User: The site is a mostly greasy surface of helices, with residues such as Leu22, Leu26, Val55, Val59 and Met66, interrupted by a positive charge at Arg62 and a polar ring edge at Tyr36. A binder has to cover the grease and still give the charge a partner. The target is the signal transduction histidine kinase dimerisation/phosphoacceptor domain-containing protein from Candidatus Aeolococcaceae, and the binder is a 69-residue minibinder.
Target sequence: MAEPPFQDGGDAPGGSAHLRHLAHELRQPLVVAVGYVSMLEDGSFGELPAEVRTVLRTVAERLDAMNGIIDDFAEGGEPAL
Starting binder sequence: MEMTFDELIERNEELREEVSDEELRKVIDENIELLEYLKENASEGTEEPIKEVGQVLLNFIIFLKEASS

The predicted pose of the binder on its target:
């Protein structure tokens, strides 16, 4: 009587898949943004005052946190693992 | 994607009005503060990469709004 994997649709797979898609689409722009901040901080676009670089450090930390959040959503339906 | 600093700030303000989650509103407020500060204090050669970063911060707010709906 064990019904093989009739997956109950109650787990809202459409919503989860949508968020994973958005998360995947954010990964490349986020990587680029991290790179831009690193280059801004190291003077690749010209020297910036220390106060401005401190603000950029804050931005870098927030991009890092965003990366972790996005990875959590992107892991929600790992294919073939 | 060529938004000005003012347009990026305005979009964050618009999203702030659409959101009721206090934590998300705080993130939006911080985005606005960062963008206003950088608009006033970044040198000319740095404007384009800063605006690109601002766009990513904005798109992340949109993602969080979707995730919290």
How does the binder meet this surface, and how firm is the evidence?

Model: Everything said here about structure and binding is inferred by computation; none of it has been observed in an experiment. In the starting model, two binder helices do the work. On helix 2, Glu30 forms a salt bridge with target Arg62, Asn31 hydrogen-bonds to it, and Leu34, Tyr37 and Leu38 cover target residues between Val52 and Arg62. On helix 3, Pro49, Val53, Val56, Phe60 and Phe63 run along the target's nonpolar side, from Phe45 and Leu40 to Met66 and Leu22.

User: Take Leu34→Met/Pro49→Gly/Ile50→His. One change is in the middle of helix 2, the others near the start of helix 3. How does the variant fare?

Model: It ranks far lower than the starting design, which stays the reference. Met34 keeps Leu34's packing on target Val59 and Arg62 and adds Thr58. Pro49, however, packed on target Tyr36, Leu40 and Phe45, and Gly49 only grazes Tyr36. His50 swaps Leu40 for Tyr36. Glycine has no side chain to cover a nonpolar patch, which may be part of the cost, though the three changes are not separated.

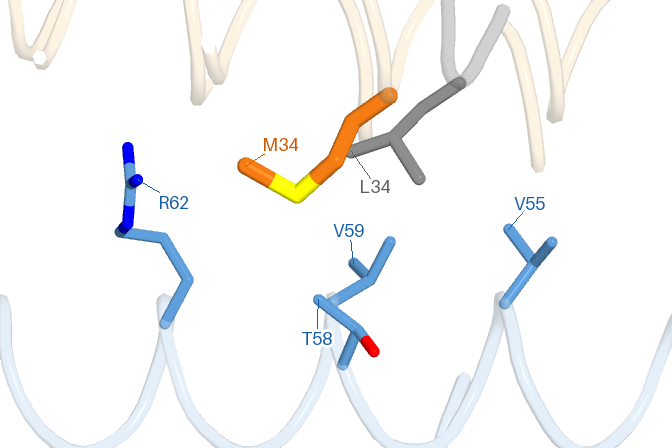
Leu34→Met near target Val55, Thr58, Val59 and Arg62, with the old side chain gray, the new one orange and the target blue. Each close-up shows one of several predicted models, with close polar atoms joined by dashes; some don't hold up in repeat predictions, and the text doesn't count them.

User: Now Glu30→Tyr/Phe63→Trp/Ala67→Val, again on the starting design. Position 30 is on helix 2; 63 and 67 are near the end of helix 3.

Model: This variant is predicted to be deleterious, by a plain margin. Trp63 holds all of Phe63's contacts, adds target Ile69 and Ile70, and hydrogen-bonds to the backbone of Leu19. Val67 gains Pro79. At the other end, Tyr30 still packs on target Arg62 but no longer forms a salt bridge. Losing a negative partner for that positive charge is a likely reason, and the added contacts evidently don't make up for whatever is lost.

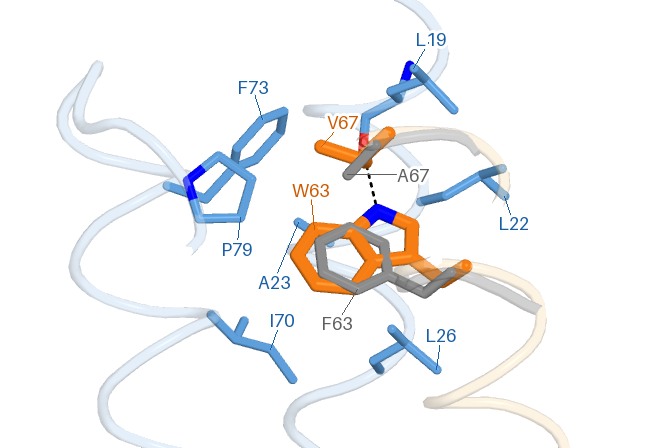
Phe63→Trp and Ala67→Val beside target Leu19, Leu22, Ala23, Leu26, Ile70, Phe73 and Pro79.

User: What about Leu34→Gln/Tyr37→Val/Phe60→Trp? Two of these are on helix 2 and one is on helix 3.

Model: The variant is predicted to be beneficial, and it becomes the best design so far, with all three changes carried forward. Gln34 packs on target Val55 and Val59 and hydrogen-bonds to Arg62, where Leu34 could only pack. Val37 keeps Val55 but exchanges Val52 for Glu51. Trp60 rests on the same Met66, Ile69 and Ile70 as Phe60 did. A polar group beside the arginine plausibly helps, but nothing here isolates it from the other two changes.

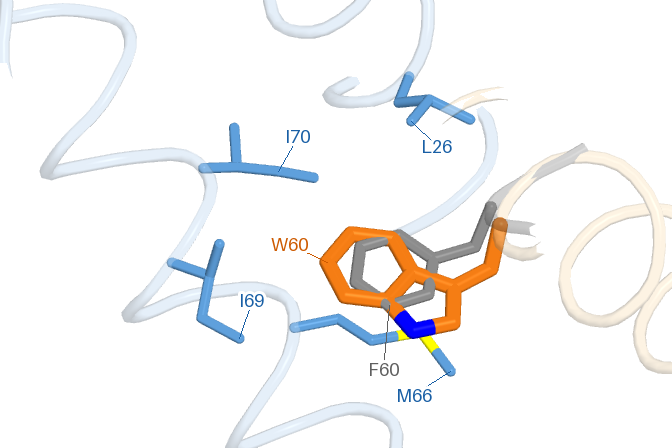
Phe60→Trp near target Leu26, Met66, Ile69 and Ile70.

User: On that design, consider Asn31→Ile/Leu38→Phe/Glu52→Leu, which makes two polar positions greasy and one greasy side chain larger.

Model: Predicted binding is strongly diminished, so the best design so far is unchanged. Phe38 actually touches more than Leu38 did, adding target Val52 and Val59 to Val55 and Leu56, and Leu52 still packs on Tyr36. The losses gather at Arg62: Ile31 has no lasting contact where Asn31 hydrogen-bonded, and Gln34's hydrogen bond goes too. Isoleucine cannot offer a hydrogen bond, which may explain some of the drop.

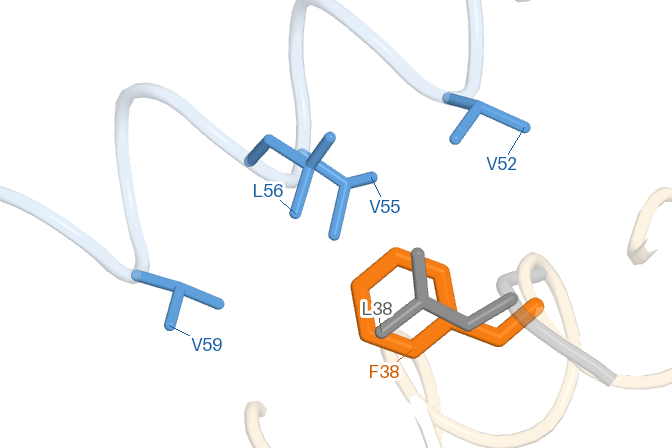
Leu38→Phe near target Val52, Val55, Leu56 and Val59.

User: And Glu30→Val/Gln34→Asp/Val53→Glu? The first two face the Arg62 region, and the third lies on helix 3.

Model: It is predicted to be severely damaging. The model doesn't place this variant reliably, so there are no new contacts to read. In the best design so far, Glu30 pairs with target Arg62, Gln34 hydrogen-bonds to it, and Val53 packs on Ala33 and Val37. One reasonable inference is that Glu53 would bring a charge to a nonpolar spot, but the combination hides each change's share.

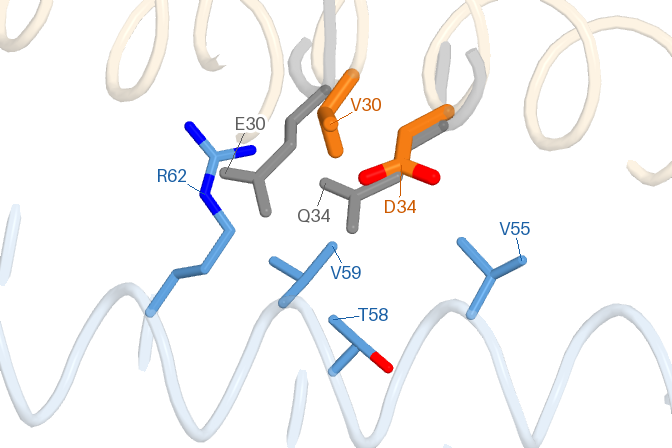
Gln34→Asp and Glu30→Val laid onto the earlier design's pose, near target Val55, Thr58, Val59 and Arg62.

User: Next, Glu23→Arg/Leu57→Phe/Asn59→Leu. Position 23 is on helix 2, and the other two are in the middle of helix 3.

Model: This one ranks higher, and its three changes join the best design so far. Leu57 made only light contact with the target, whereas Phe57 packs on Val59, Arg62 and Met66. Asn59 grazed Leu26; Leu59 packs on both Leu26 and Pro29. Arg23 does little more than brush Leu81. The larger nonpolar surface on helix 3 is the likeliest source of the gain, although the changes came together.

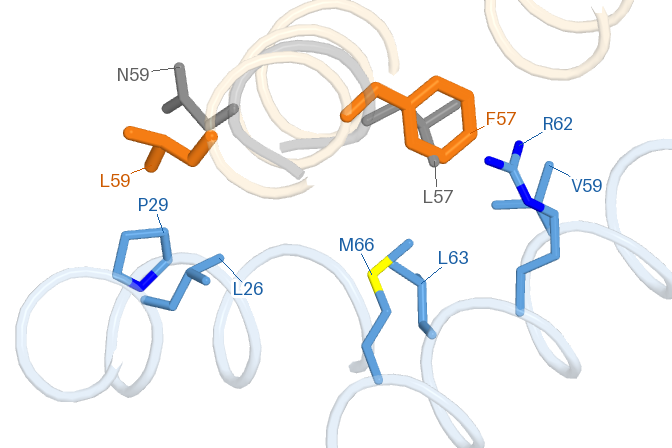
Leu57→Phe and Asn59→Leu near target Leu26, Pro29, Val59, Arg62, Leu63 and Met66.

User: Building on that, try Gly45→Asn/Phe57→Arg/Leu64→Lys, with one change at the start of helix 3 and two further along it.

Model: The prediction is strongly deleterious, and again the model gives no dependable placement. Before the changes, Phe57 packs on target Val59, Arg62 and Met66, Leu64 packs on Leu81, and Gly45 only skims Phe45. Arg57 would put a positive charge near the target's own Arg62, and that repulsion may contribute. Without a trustworthy pose, the contacts can't confirm it.

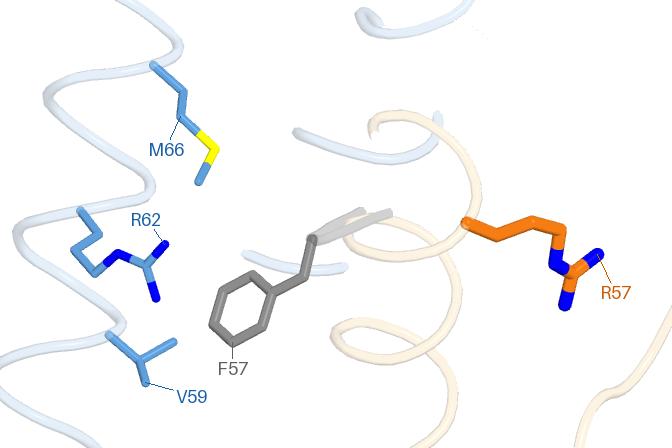
Phe57→Arg laid onto the earlier design's pose, near target Val59, Arg62 and Met66.

User: How about Glu30→Lys/Ile62→Pro/Phe63→Trp on the best design so far?

Model: It ranks far lower. Lys30 still lies against target Arg62, but the salt bridge is gone, since both side chains are now positive. Pro62 loses Ile62's packing on Leu22. Trp63 gives up Leu19 and Pro79 while picking up Met66, Ile69 and Phe73. The reversed charge at position 30 is a plausible cause, but three simultaneous changes leave the blame shared.

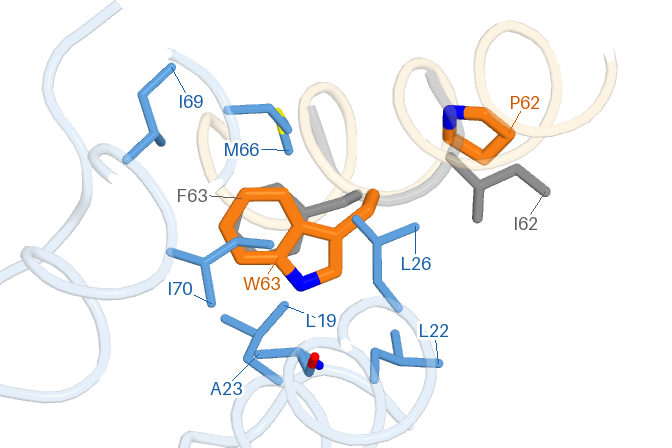
Phe63→Trp and Ile62→Pro near target Leu19, Leu22, Ala23, Leu26, Met66, Ile69 and Ile70.

User: Leu24→Met/Gln34→Lys/Leu64→Val looks gentler, apart from the charge it brings to helix 2.

Model: Even so, the variant is predicted to be highly damaging. Met24 packs on target Leu81, which Leu24 scarcely reached, and Val64 keeps its packing there. Lys34 still covers Val55 and Val59 but loses the hydrogen bond to Arg62. Placing one positive side chain near another is probably unfavorable. Contacts from Glu52 to Val32 and from Ile62 to Leu22 also vanish, and the contacts don't rank these losses.

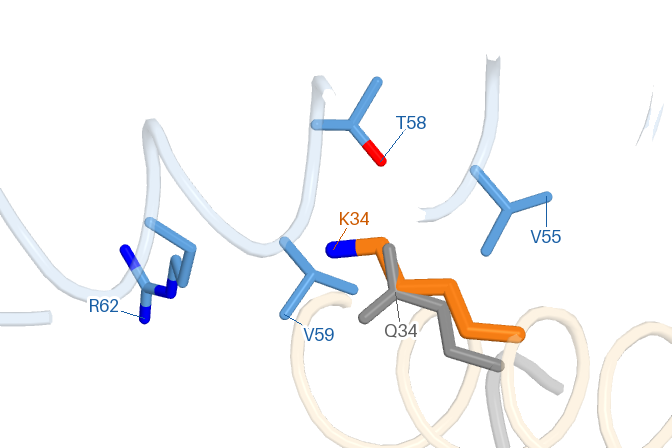
Gln34→Lys near target Val55, Thr58, Val59 and Arg62.

User: Then Pro49→Arg/Glu52→Asp/Glu66→Ile, all on helix 3: two near its start, one near its end.

Model: Predicted binding falls sharply, with no reliable pose for the altered residues. In the best design so far, Pro49 packs on target Tyr36, Leu40 and Phe45, Glu52 on Val32 and Tyr36, and Glu66 on His18, Leu19 and Leu22. A charged arginine seems a poor match for the largely nonpolar surroundings of position 49, but that is only an inference, and the other two changes may matter as much.

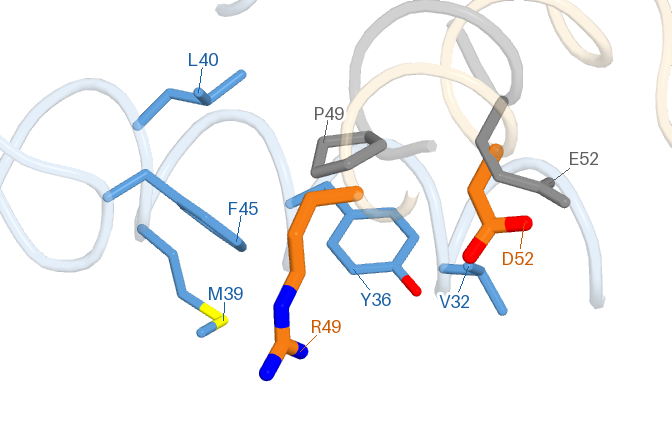
Pro49→Arg and Glu52→Asp laid onto the earlier design's pose, near target Val32, Tyr36, Met39, Leu40 and Phe45.

User: Consider Gln34→Asn/Asn41→Ser/Val56→Tyr. The last puts a large aromatic ring in the middle of helix 3.

Model: The variant ranks far lower, despite a busy-looking interface. Tyr56 keeps target Pro29, Leu30 and Ala33, adds Leu26, Leu63 and Met66, and hydrogen-bonds to the backbone of Leu26. Ser41 trades packing on Val52 for a hydrogen bond to Glu51. Meanwhile Asn34, shorter than glutamine, keeps only Val55, losing Val59 and the hydrogen bond to Arg62. That lost reach may count, but the contacts don't settle the matter.

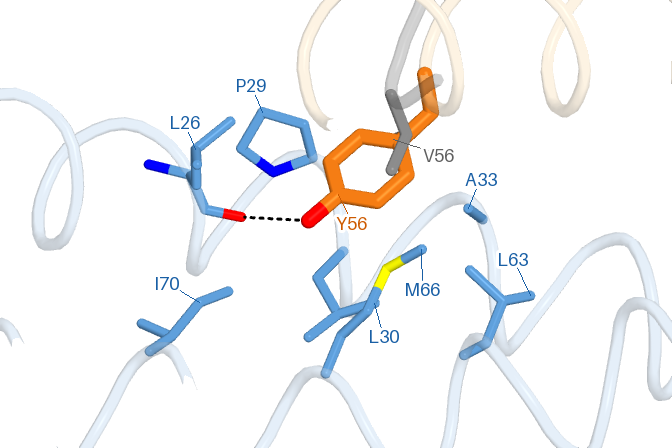
Val56→Tyr near target Leu26, Pro29, Leu30, Ala33, Leu63, Met66 and Ile70.

User: What if position 56 shrinks instead, in Glu30→Phe/Gly45→Arg/Val56→Ala?

Model: That is predicted to be strongly deleterious as well. Ala56 retains only target Pro29, losing Leu30 and Ala33, as expected of a smaller side chain. Phe30 packs on Thr58 and Arg62 without the salt bridge, and Gln34's hydrogen bond to Arg62 disappears too. Arg45 does gain a hydrogen bond to the backbone of Phe45. Both the Arg62 end and the nonpolar middle are weakened in the model, so no single change can be blamed.

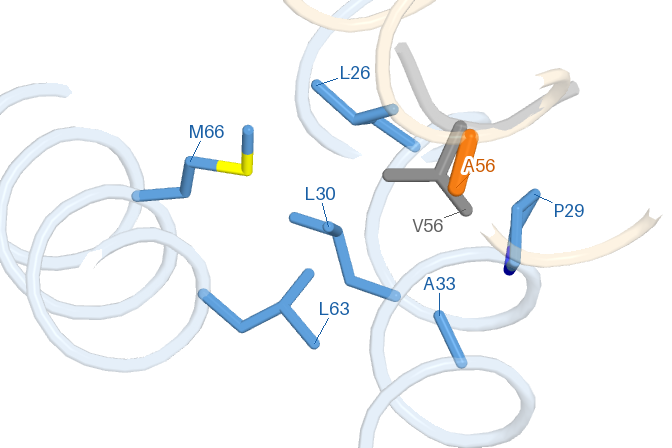
Val56→Ala near target Leu26, Pro29, Leu30, Ala33, Leu63 and Met66.

User: Now a set of modest trims: Glu30→Asn/Val37→Ala/Ile50→Val.

Model: Modest or not, they are predicted to diminish binding greatly. Asn30 merely grazes target Arg62 in place of the salt bridge; it is polar but carries no charge, a likely handicap. Ala37 stays on Val55 but lets go of Glu51. Val50 has no lasting contact, though Ile50 had only a faint one with Leu40. Thr46 also loses its packing on Phe45.

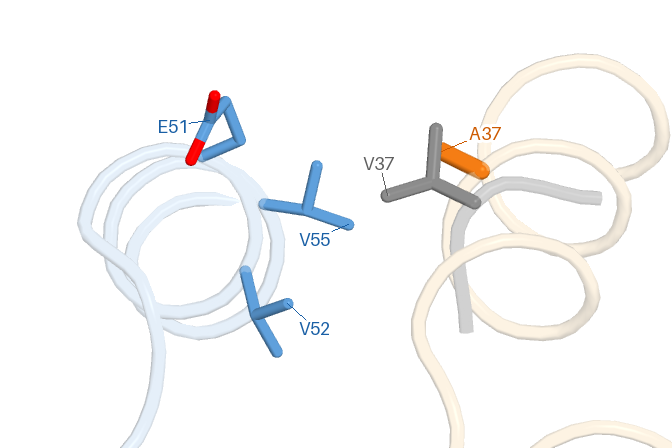
Val37→Ala near target Glu51, Val52 and Val55.

User: Keep Val37→Ala but pair it differently: Glu30→Arg/Val37→Ala/Glu66→Gln.

Model: This variant ranks lower, by a plain rather than a large margin. Arg30 packs on target Arg62 without any salt bridge, and Ala37 again loses Glu51. Gln66 keeps Leu22 but drops His18 and Leu19. The like charges at position 30 offer one reason for the decline. Why it falls less than the previous variant isn't clear from the contacts.

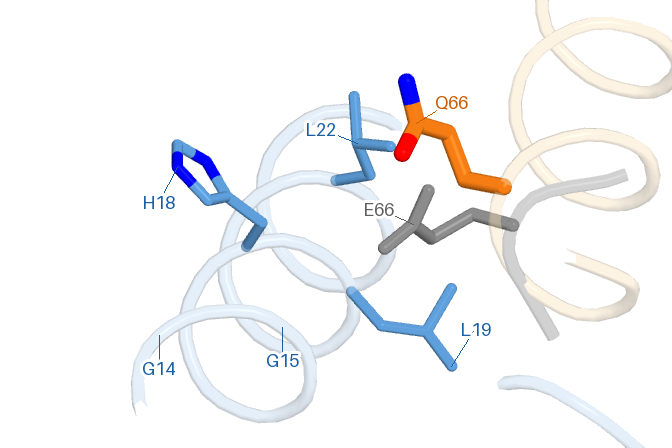
Glu66→Gln near target Gly14, Gly15, His18, Leu19 and Leu22.

User: Asp21→His/Phe63→Lys/Glu66→Gln reaches from a loop to the end of helix 3. What happens there?

Model: The prediction is severely damaging, and the binder's pose shifts. Phe63 packs on target Leu19, Leu22, Ala23, Leu26, Ile70 and Pro79; Lys63 barely meets Glu25 and Leu26. Gln66 has no lasting contact this time, while His21 gains packing on Leu81. Exchanging a large aromatic for a charged chain in such a greasy area is a likely contributor, though the shift involves the whole interface.

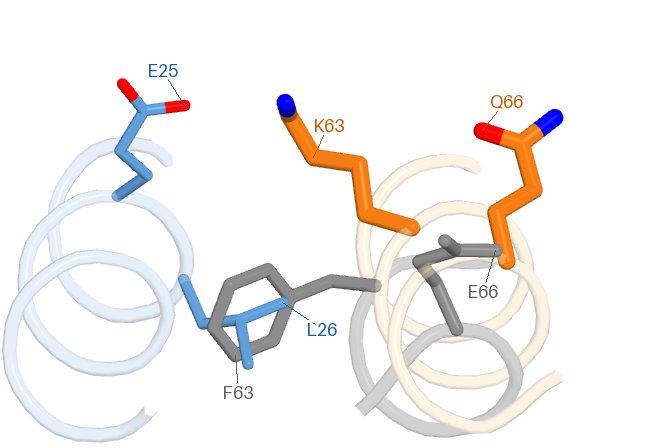
Phe63→Lys and Glu66→Gln near target Glu25 and Leu26, with the old binder laid onto the new pose.

User: Would a real charge at position 34 serve Arg62 better? Take Gln34→Asp/Phe57→Ile/Ala67→Thr.

Model: In this company it ranks far lower. Asp34 does form a salt bridge with target Arg62, but it loses its packing on Val59. Ile57 gains Leu63 and keeps Met66, yet gives up Val59 and Arg62. Thr67 exchanges Pro79 for Phe73. Isoleucine is smaller than phenylalanine and lacks its ring, so reduced coverage is a fair guess. Whether Asp34 alone would help or hurt remains open.

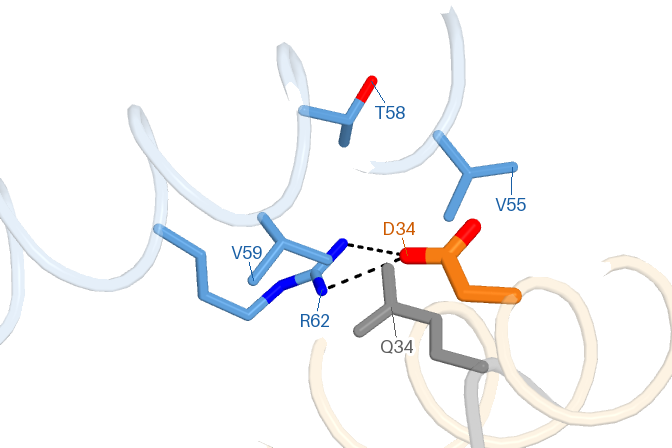
Gln34→Asp near target Val55, Thr58, Val59 and Arg62.

User: And Arg23→Pro/Val56→Ile/Phe57→Lys?

Model: It is predicted to be highly deleterious, with no pose firm enough to interpret. In the best design so far, Val56 packs on target Pro29, Leu30 and Ala33, Phe57 covers Val59, Arg62 and Met66, and Arg23 hardly touches Leu81. Lys57 would set a positive charge close to Arg62, a plausible source of trouble. Neither Ile56 nor Pro23 can be judged separately.

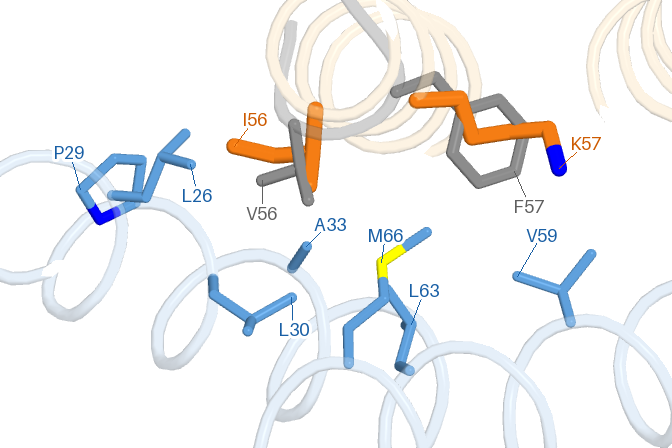
Val56→Ile and Phe57→Lys near target Leu26, Pro29, Leu30, Ala33, Val59, Leu63 and Met66.

User: Position 34 began as leucine. What does Gln34→Leu/Gly45→Glu/Val56→Ala do?

Model: Predicted binding drops by a large margin. Leu34 packs on target Thr58 and Val59 but loses Val55 and the hydrogen bond to Arg62, which a nonpolar side chain cannot make. Ala56 only lightly touches Pro29, Leu30 and Ala33, and Glu45 does the same with Phe45 and Gly46. Losses at 34 and 56 arrive together, so their shares are unknown.

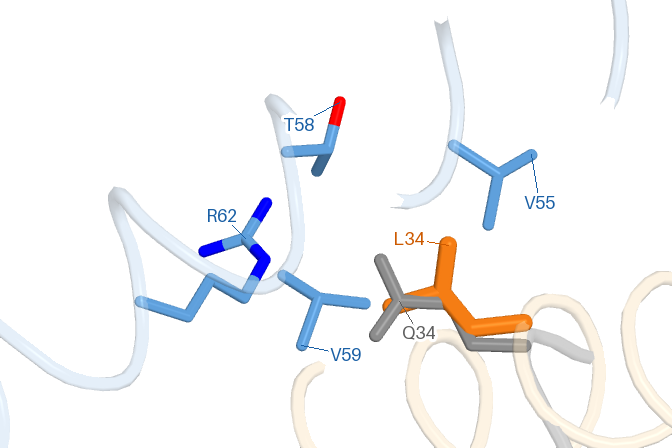
Gln34→Leu near target Val55, Thr58, Val59 and Arg62.

User: Finally for helix 3's grease, Glu30→Arg/Leu59→Phe/Glu66→Ile?

Model: The variant is predicted to be strongly damaging, and the best design so far stands. Ile66 keeps target His18, Leu19 and Leu22, and Phe59 keeps Leu26 and Pro29 while adding Met66. Arg30, however, sits close to Arg62 with the same charge, so repulsion is the simplest inference. Contacts from Gln34 to Val59, Leu38 to Leu56 and Thr46 to Phe45 are lost as well.

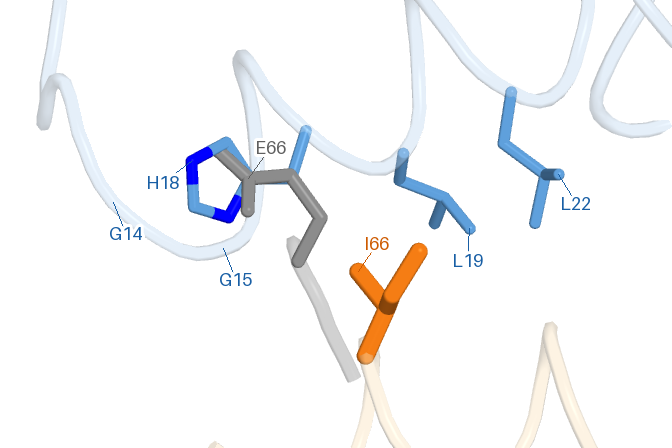
Glu66→Ile near target Gly14, Gly15, His18, Leu19 and Leu22.

User: Which design comes out on top, and what does this target want from a binder?

Model: The best design carries Glu23→Arg, Leu34→Gln, Tyr37→Val, Leu57→Phe, Asn59→Leu and Phe60→Trp, and is predicted to rank far above the start.
Final binder sequence: MEMTFDELIERNEELREEVSDERLRKVIDENIEQLEVLKENASEGTEEPIKEVGQVFLLWIIFLKEASS

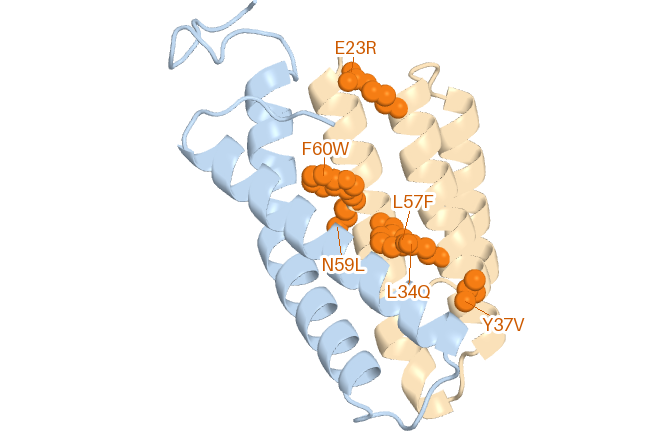
The whole final complex, with the target pale blue, the binder pale orange and the side chains that differ from the start shown as orange spheres.

User: So what should a designer take from it?

Model: The predictions favor a polar cluster around target Arg62, framed by nonpolar packing. At binder position 30 they favor glutamate: tyrosine, valine, lysine, phenylalanine, asparagine and arginine all appear in lower-ranked variants. At 34 they favor glutamine, which both packs and hydrogen-bonds. Asparagine, lysine, leucine and aspartate fare worse in their combinations, even though aspartate forms a salt bridge. Asn31 also seems worth keeping.

Along helix 3, the predictions favor Pro49 by target Tyr36, Leu40 and Phe45; Val56 by Pro29, Leu30 and Ala33; and Phe57 by Val59, Arg62 and Met66. Leu59, Trp60 and Phe63 extend the nonpolar cover toward Leu26, Ile70 and Leu22. Glu66 is favored too, for reasons the contacts leave unclear.

What to avoid, on these predictions, is positive charge near Arg62, charge in the greasy stretches, and trimming at 56. Extra contacts are no guarantee either, as Tyr56 and Trp63 show. Since every variant combines three changes, these are leanings for each position, not isolated effects, and whether the final design truly binds is unknown.